User: A methionine on one of the target's helices lies among several of the binder's hydrophobic side chains. What are these two proteins?

The target, a Roadblock/LAMTOR2 domain-containing protein from Enterobacteriaceae: MLPFGMNDVESDPSEPELEAHDQSDSMEQHSDTDVNTISDLLINELKAELERFSEGNAVLKNLLISTADGFEIASLLTPGYELHIRKVSALTSSLLGISSAMLTEVGGGEQNAVFMESDQNMILFNRIPAAQKMLCLMAITSKDESIGQIFWRVRQLSENIIEICNKHL

The starting 84-residue minibinder: NDDDDDDYELTLIRVRFKNKDGENLSVILAFDIPKNLKLTDDQVEALIRLFKQFLAVLIEDLGMPPEAAKKSEEKFKKYVKSKQ

A model of the two together, with the target as the first chain:
């Protein structure tokens, strides 16, 4: 039984080395299309808040802030989670949009959350009405706390995110 | 409980299924719904349509079996009709 792990994987041929003409010429980056781009200062403050929040609790260690369209703004993720980010963000936007439409149909209050529970994890998604743009917060947690406790912790984080974003307007 | 939130109550709608890879998944919608909600026929129809869209996302992106989605849809129809 001899699993040849990855002893010689340095040059796997399935990945065309990525030289795809990537010009790495950091020629300017099309900033002409985005005068209202979220600034690096705001992104850094959001990352710092995610780190402070994560250090203050035992279960909410994987956090992502994205646009409503699913593009990442700031994250704090255990290594290996990056591949899930785009897919989960798009799914989150779809589920939150449908959930919000249902709530509007019945004249309800604000949407509280959409939770997704697997055998190992729970993922919480909620919308953050920050400044001039709707953001989404995703939190991935172990199942060591109740849904209600996780919801209250994430609500506190969402309020802090709103304050940070409002400061940069 | 006793003196706030007298207009709304937290409602949880949970959909459970085993996906095509054998993993058990649960998706939960948590809403603040008006207390004593009474749905009109038009609201019932709209909610059923939206819930079908929700299930379509679960089928397409999370591997929910269509048979499980059909059962969930029938349970949801009963639930919203009971709120008329």
């Amino acid at each position: 039984m001899l699993p040849f792990g990855m002893n010689d994987v340095e040059s796997d041929p399935s990945e065309p080395e990525l030289e795809a003409h990537d010009q790495s010429d950091s020629m300017e980056q099309h900033s002409d299309t985005d005068v209202n781009t979220i600034s690096d200062l705001l992104i850094n403050e959001l990352k710092a808040e995610l780190e402070r929040f994560s250090e203050g609790n035992a279960v909410l260690k994987n956090l992502l802030i994205s646009t409503a369209d699913g593009f990442e703004i700031a994250s704090l993720l255990t290594p290996g989670y990056e591949l899930h980010i785009r897919k989960v963000s798009a799914l989150t936007s779809s589920l939150l949009g449908i959930s919000s439409a249902m709530l509007t149909e019945v004249g309800g209050g604000e949407q509280n959350a959409v939770f997704m529970e697997s055998d190992q994890n729970m993922i919480l998604f909620n919308r953050i009405p920050a400044a001039q743009k709707m953001l989404c917060l995703m939190a991935i947690t172990s199942k060591d706390e109740s849904i209600g406790q996780i919801f209250w912790r994430v609500r506190q984080l969402s309020e802090n995110i709103i304050e940070i974003c409002n400061k940069h307007l | 409980n006793d003196d706030d939130d007298d207009d709304y109550e937290l409602t949880l709608i949970r959909v459970r299924f085993k996906n095509k890879d054998g993993e058990n998944l649960s998706v939960i919608l948590a809403f603040d719904i008006p207390k004593n909600l009474k749905l009109t026929d038009d609201q019932v129809e709209a909610l059923i349509r939206l819930f079908k869209q929700f299930l379509a996302v679960l089928i397409e992106d999370l591997g929910m079996p269509p048979e499980a989605a059909k059962k969930s849809e029938e349970k949801f129809k009963k639930y919203v009709k009971s709120k008329q």

Reply: That is the target's Met102, on the helix facing the binder's second helix. Alongside, the binder's second strand pairs with the target strand running from Ala113 to Glu117. All structures here, and the effect of every replacement, are computed rather than measured. Each variant is compared with the reference, the best design so far.

User: The binder's Leu37 rests on target Val106, and its Phe76 on Met102. Is the design improved by Leu37Ala with Phe76Tyr?

Reply: It appears not; predicted binding hardly changes. Ala37 loses touch with the target, while Tyr76 keeps its ring against Met102. That loop contact seems dispensable here.

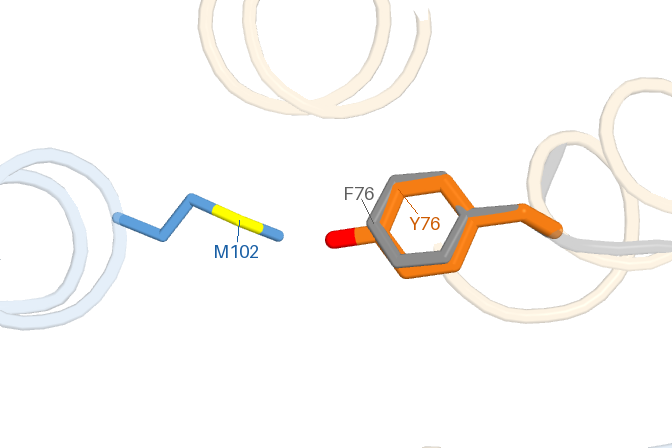
Phe76Tyr beside target Met102, with the old side chain gray, the new one orange and target residues blue. Here and below, any dashes link polar atoms that lie close in one sampled model; a bond that most other predictions lack is treated as absent in the text.

User: Binder Pro34 lies against target Gly107 and Gly108, and Phe51 grazes Met102. Is the Pro34Ala, Phe51Tyr variant worse at binding than the reference?

Reply: No, they're predicted to be comparable. Ala34 leaves the glycines, and Tyr51 still only grazes Met102. The binder shifts, bringing its Ala30 onto target Phe115 and its Ile33 onto Val106, which may compensate.

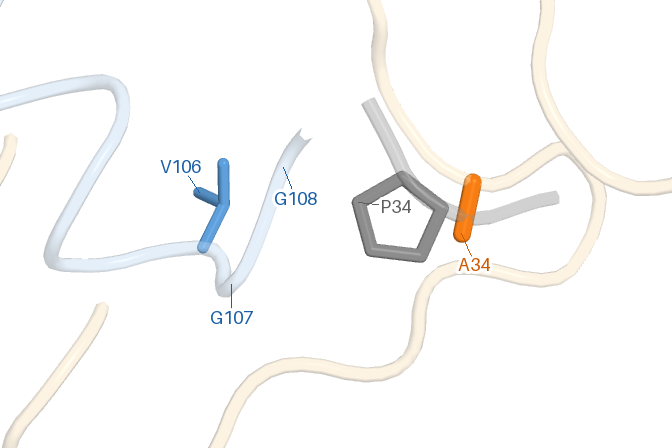
Pro34Ala with target Val106, Gly107 and Gly108.

User: Binder Asp61 sits against target Leu91. Quick check on Asp61Asn: gain, loss, or wash?

Reply: A predicted wash. The similarly sized, neutral asparagine also sits against Leu91, so the charge seems to matter little.

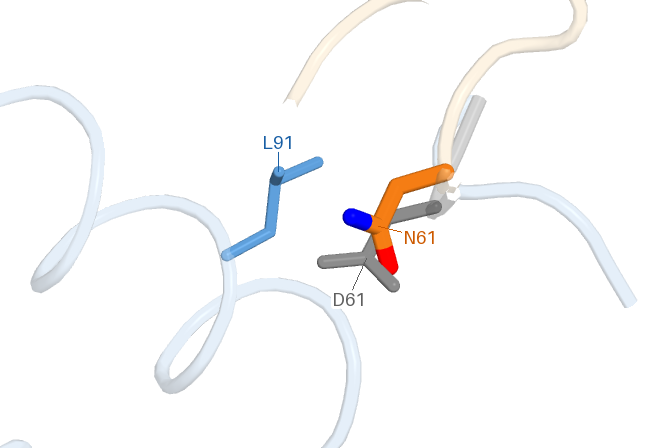
Asp61Asn beside target Leu91.

User: Binder Phe31, on the pairing strand, presses against target Ser99, Met102 and Leu103. Is Phe31Gly likely to make the binder stickier?

Reply: Yes, it is predicted to be stickier, and it becomes the reference. Gly31 merely brushes target Leu103 and Gln111, but the binder resettles: its Leu10 reaches Phe151 and its Ile33 reaches Val106, while its Tyr8 leaves Gly109. The ring may have been too bulky for the space between the target's helix and strand, keeping the binder from seating well.

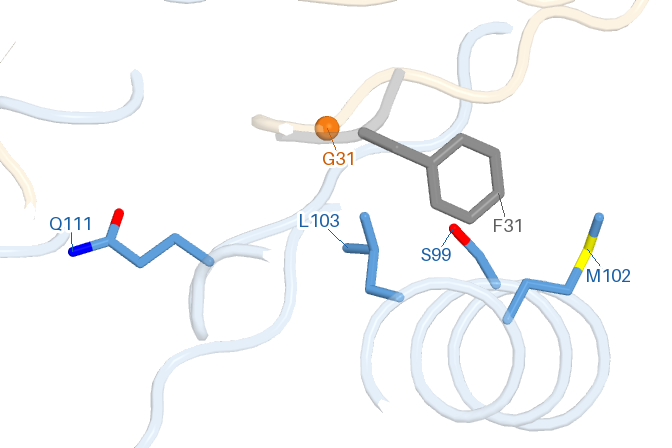
Phe31Gly with target Ser99, Met102, Leu103 and Gln111.

User: With Gly31 in place, suppose Asp2Asn and Lys83Leu go in, at the binder's ends, where neither residue steadily touches the target. What happens to binding?

Reply: Predicted binding stays put. Neither new residue engages the target. Binder Ala30 stops packing against target Ala113, at no apparent cost.

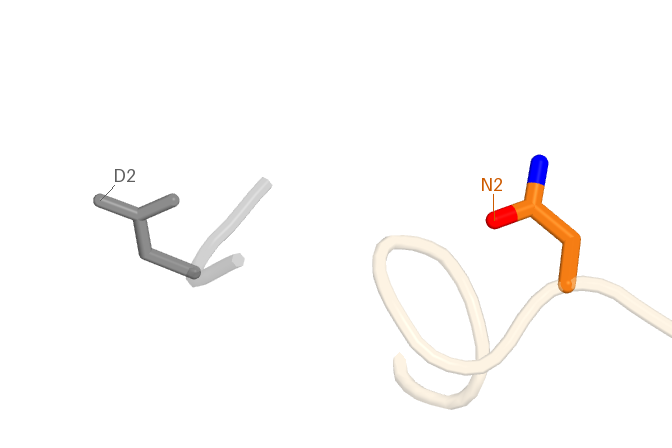
Asp2Asn, with no target residue close enough to draw.

User: If Asp2Asn alone were made at that unengaged position, would the binder lose grip?

Reply: No, its modelled grip stays the same. Asn2 finds no partner, and the same Ala30 packing lapses. Removing this charge seems to make little difference.

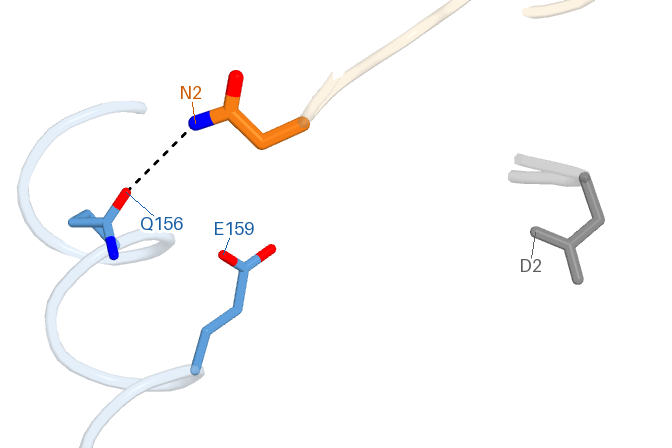
Asp2Asn with target Gln156 and Glu159.

User: Binder Glu23 just reaches target Met1, and Leu39 just reaches Val106. Do Glu23Leu and Leu39Val improve the design?

Reply: It appears not; the prediction is about the same. Leu23 settles against target Pro3, and Val39 remains marginal at Val106. A hydrophobic contact with the target's probably flexible tail may be worth little.

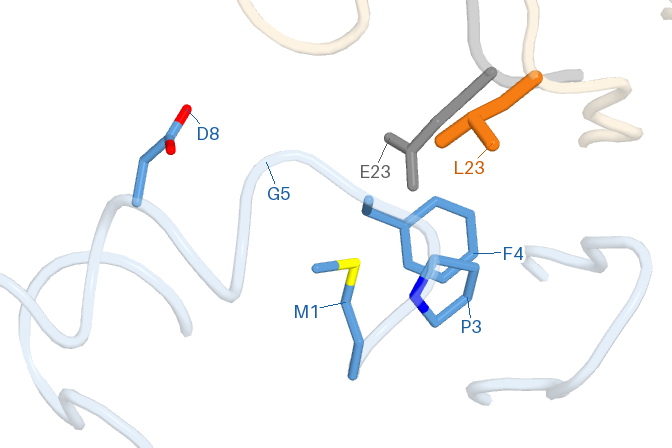
Glu23Leu with target Met1, Pro3 and Phe4.

User: Binder Leu12 has no lasting target contact, and Gln53 skims Ile98. Does the Leu12Trp, Gln53Tyr variant bind worse than the reference?

Reply: No, the two are computed to be comparable. Trp12 finds no lasting contact, and Tyr53 only skims Ile98. The larger rings presumably bury little extra target surface.

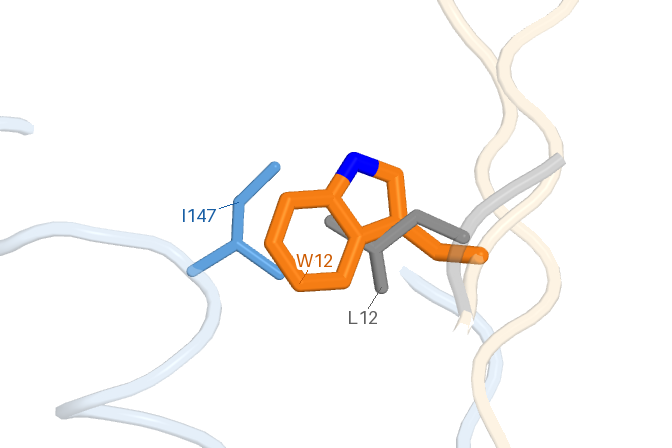
Leu12Trp near target Ile147.

User: What about Glu23Gln with Asp61Asn, where the binder's acids graze target Met1 and rest on Leu91, respectively? Gain, loss, or wash?

Reply: A wash, by prediction. Gln23 drifts from the target, Asn61 stays on Leu91, and binder Ile33 picks up Leu103. Neither acid formed a salt bridge with the target, which may be why amides serve as well.

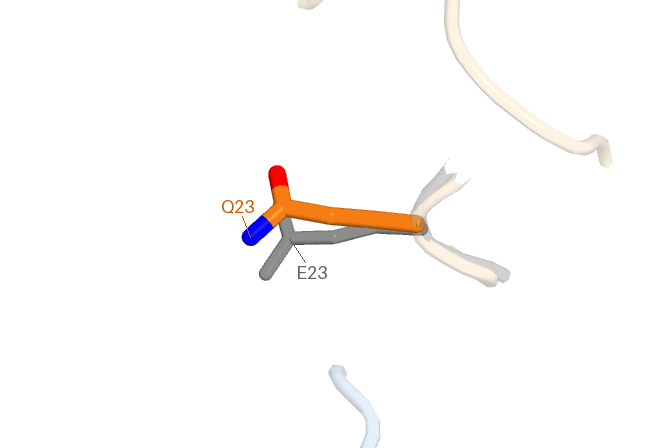
Glu23Gln, with no target residue within drawing range.

User: Binder Leu29 lies on target Val114 in the paired strands, while Leu12 is unengaged. Are Leu12Val and Leu29Phe likely to make the binder stickier?

Reply: No, it is expected to be less sticky, so the reference stays. Phe29 leaves Val114 for target Ser99, and Val12 only brushes target Val9. The ring may fit poorly where leucine nestles against the strand, though Val12 could share the blame.

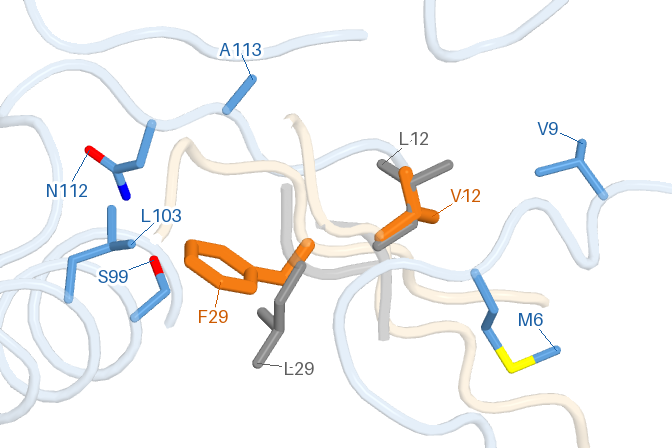
Leu29Phe and Leu12Val with target residues including Val9, Ser99 and Ala113.

User: Suppose Leu29Tyr and Pro34Glu go in, replacing binder residues that rest on target Val114 and Gly107, respectively. What happens to binding?

Reply: Predicted binding decreases, and the variant is set aside. Tyr29 also abandons Val114, lying against target Ser99 and hydrogen bonding to its backbone, while Glu34 loses contact. Both aromatics at position 29 accompany a loss, suggesting that leucine suits Val114 better, although neither is tested alone.

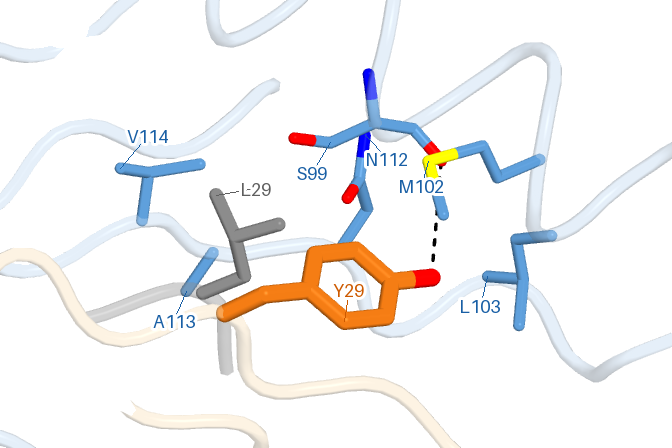
Leu29Tyr with target residues including Ser99, Met102 and Val114.

User: Binder Asn24 lightly touches target Glu117, Ser118 and Asp119, and Leu50 covers Ala101 and Met102. Would Asn24Asp with Leu50Ala loosen the grip?

Reply: No, the predicted grip holds. Asp24 puts a negative charge near target Asp119, and Ala50 keeps only Met102. Both look unfavorable, so the contacts don't explain this tolerance.

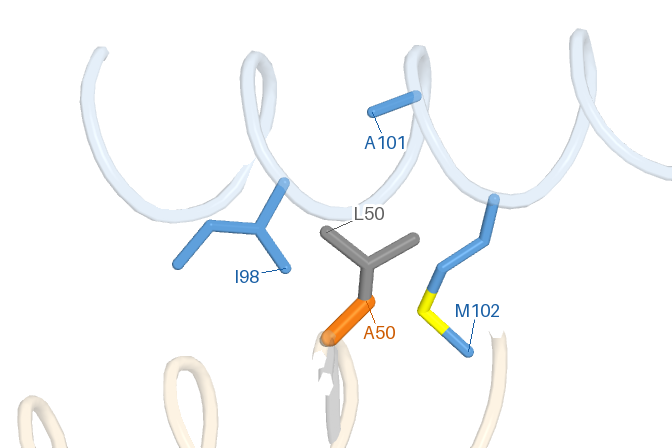
Leu50Ala with target Ile98, Ala101 and Met102.

User: The binder's Asn1 has no stable partner on the target. Is the design improved by Asn1Ser?

Reply: It appears not; predicted binding is much the same. Ser1 also lacks a partner, as might be expected at a loose chain end.

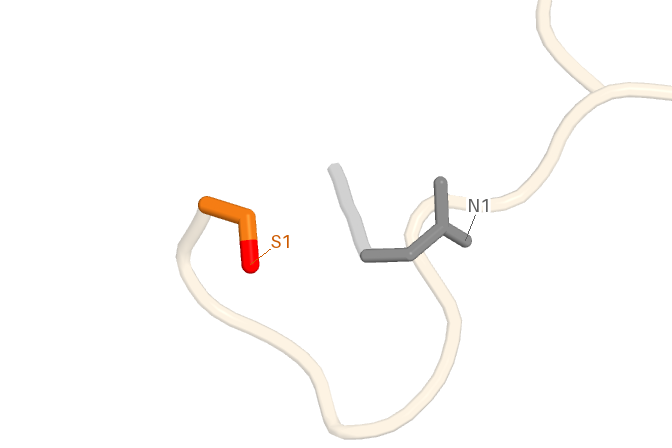
Asn1Ser, with no target residue near enough to show.

User: Asp7, in the binder's first helix, makes no persistent target contact either. Is the Asp7Asn variant worse than the reference?

Reply: No, they're modelled as comparable. Asn7 stays off the target too, so the charge there probably contributes little.

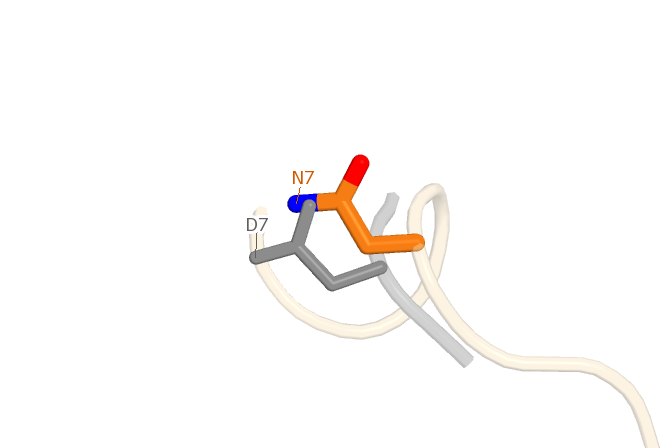
Asp7Asn, with no target residue close enough to appear.

User: Binder Leu25 rests on target Ser118. In the reference, Asp32 makes a backbone hydrogen bond with target Gly109 and a salt bridge with Arg155. Leu25Val with Asp32Glu: gain, loss, or wash?

Reply: A computed wash. Glu32 keeps both interactions and adds packing against target Phe151, while Val25 gives up Ser118 and only grazes Glu117. A gain and a loss may be cancelling.

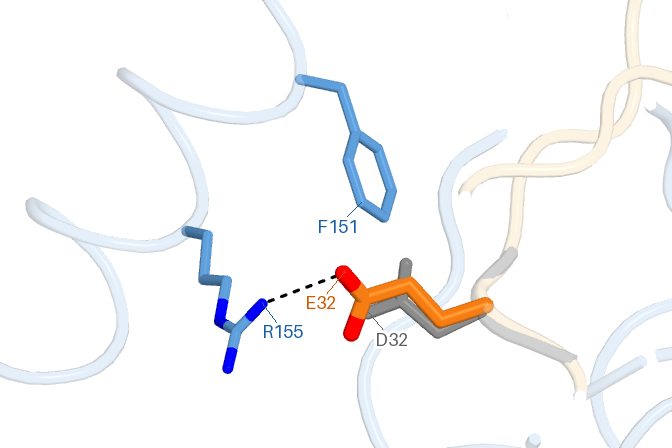
Asp32Glu with target Phe151 and Arg155.

User: Binder Asp3 has no steady target contact, and Asp32 holds Gly109 and Arg155. Are Asp3Asn and Asp32Glu together likely to make the binder stickier?

Reply: Yes, it is predicted to be stickier, and both replacements join the reference. Asn3 stays unengaged. Glu32 again keeps Gly109 and Arg155 while lying against target Phe151, which binder Ala30 now touches too. Glutamate's extra methylene plausibly lets it cover the ring while still reaching the arginine, this time with Leu25 intact. Neither replacement is tested alone, though, so the credit belongs to the pair.

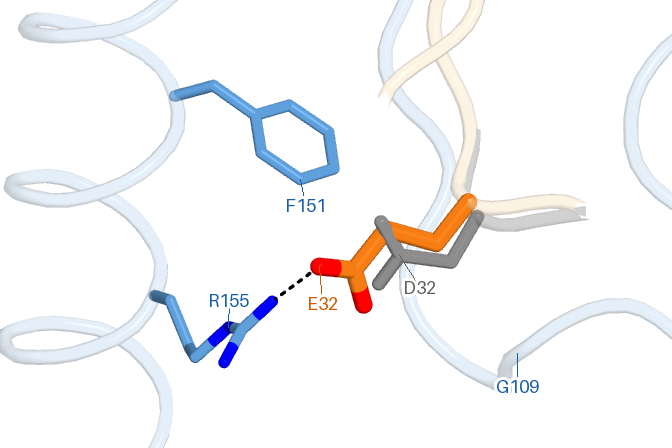
Asp32Glu with target Gly109, Phe151 and Arg155.

User: Which design is best overall?

Reply: The one carrying Asp3Asn, Phe31Gly and Asp32Glu. It is predicted to bind better than the starting design, and its interface is modelled with confidence.

Its sequence: NDNDDDDYELTLIRVRFKNKDGENLSVILAGEIPKNLKLTDDQVEALIRLFKQFLAVLIEDLGMPPEAAKKSEEKFKKYVKSKQ

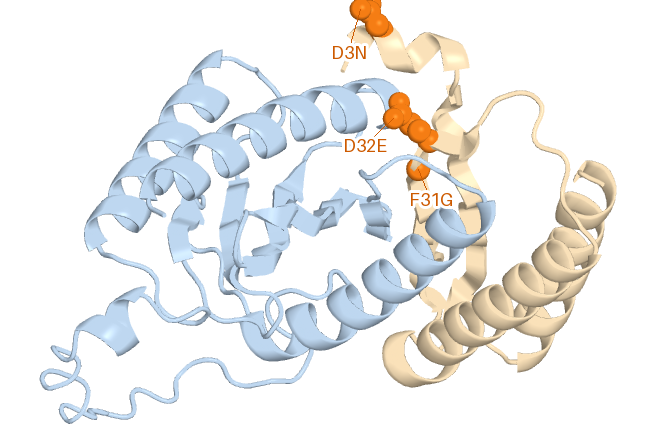
The whole final complex, with the target pale blue, the binder pale orange and the side chains that differ from the start as orange spheres.

User: So what does this target want from a binder?

Reply: The predictions favor a strand whose backbone pairs with the target: binder Ser26, Ile28, Ala30 and Glu32 bond to Glu117, Phe115, Ala113 and Gly109, respectively. Along that strand they favor leucine at 29 against target Val114, glycine over phenylalanine at 31, and an acid at 32 for Arg155, probably glutamate because it also reaches Phe151.

Hydrophobic side chains supply most of the remaining contacts. Binder Leu47, Leu50 and Phe76 surround target Met102, Phe54 and Val57 cover Leu95, and Leu10 and Leu12 meet Phe151 and Ile147. Binder Arg14 and Asp5 add salt bridges to Glu117 and Arg155. Most of these positions are never varied, so their roles rest on the modelled structure alone.

The predictions suggest avoiding bulky rings at binder position 31 and probably at 29. They show little reward for larger rings at the margins, for reaching toward the target's tail, or for changing the binder's ends alone.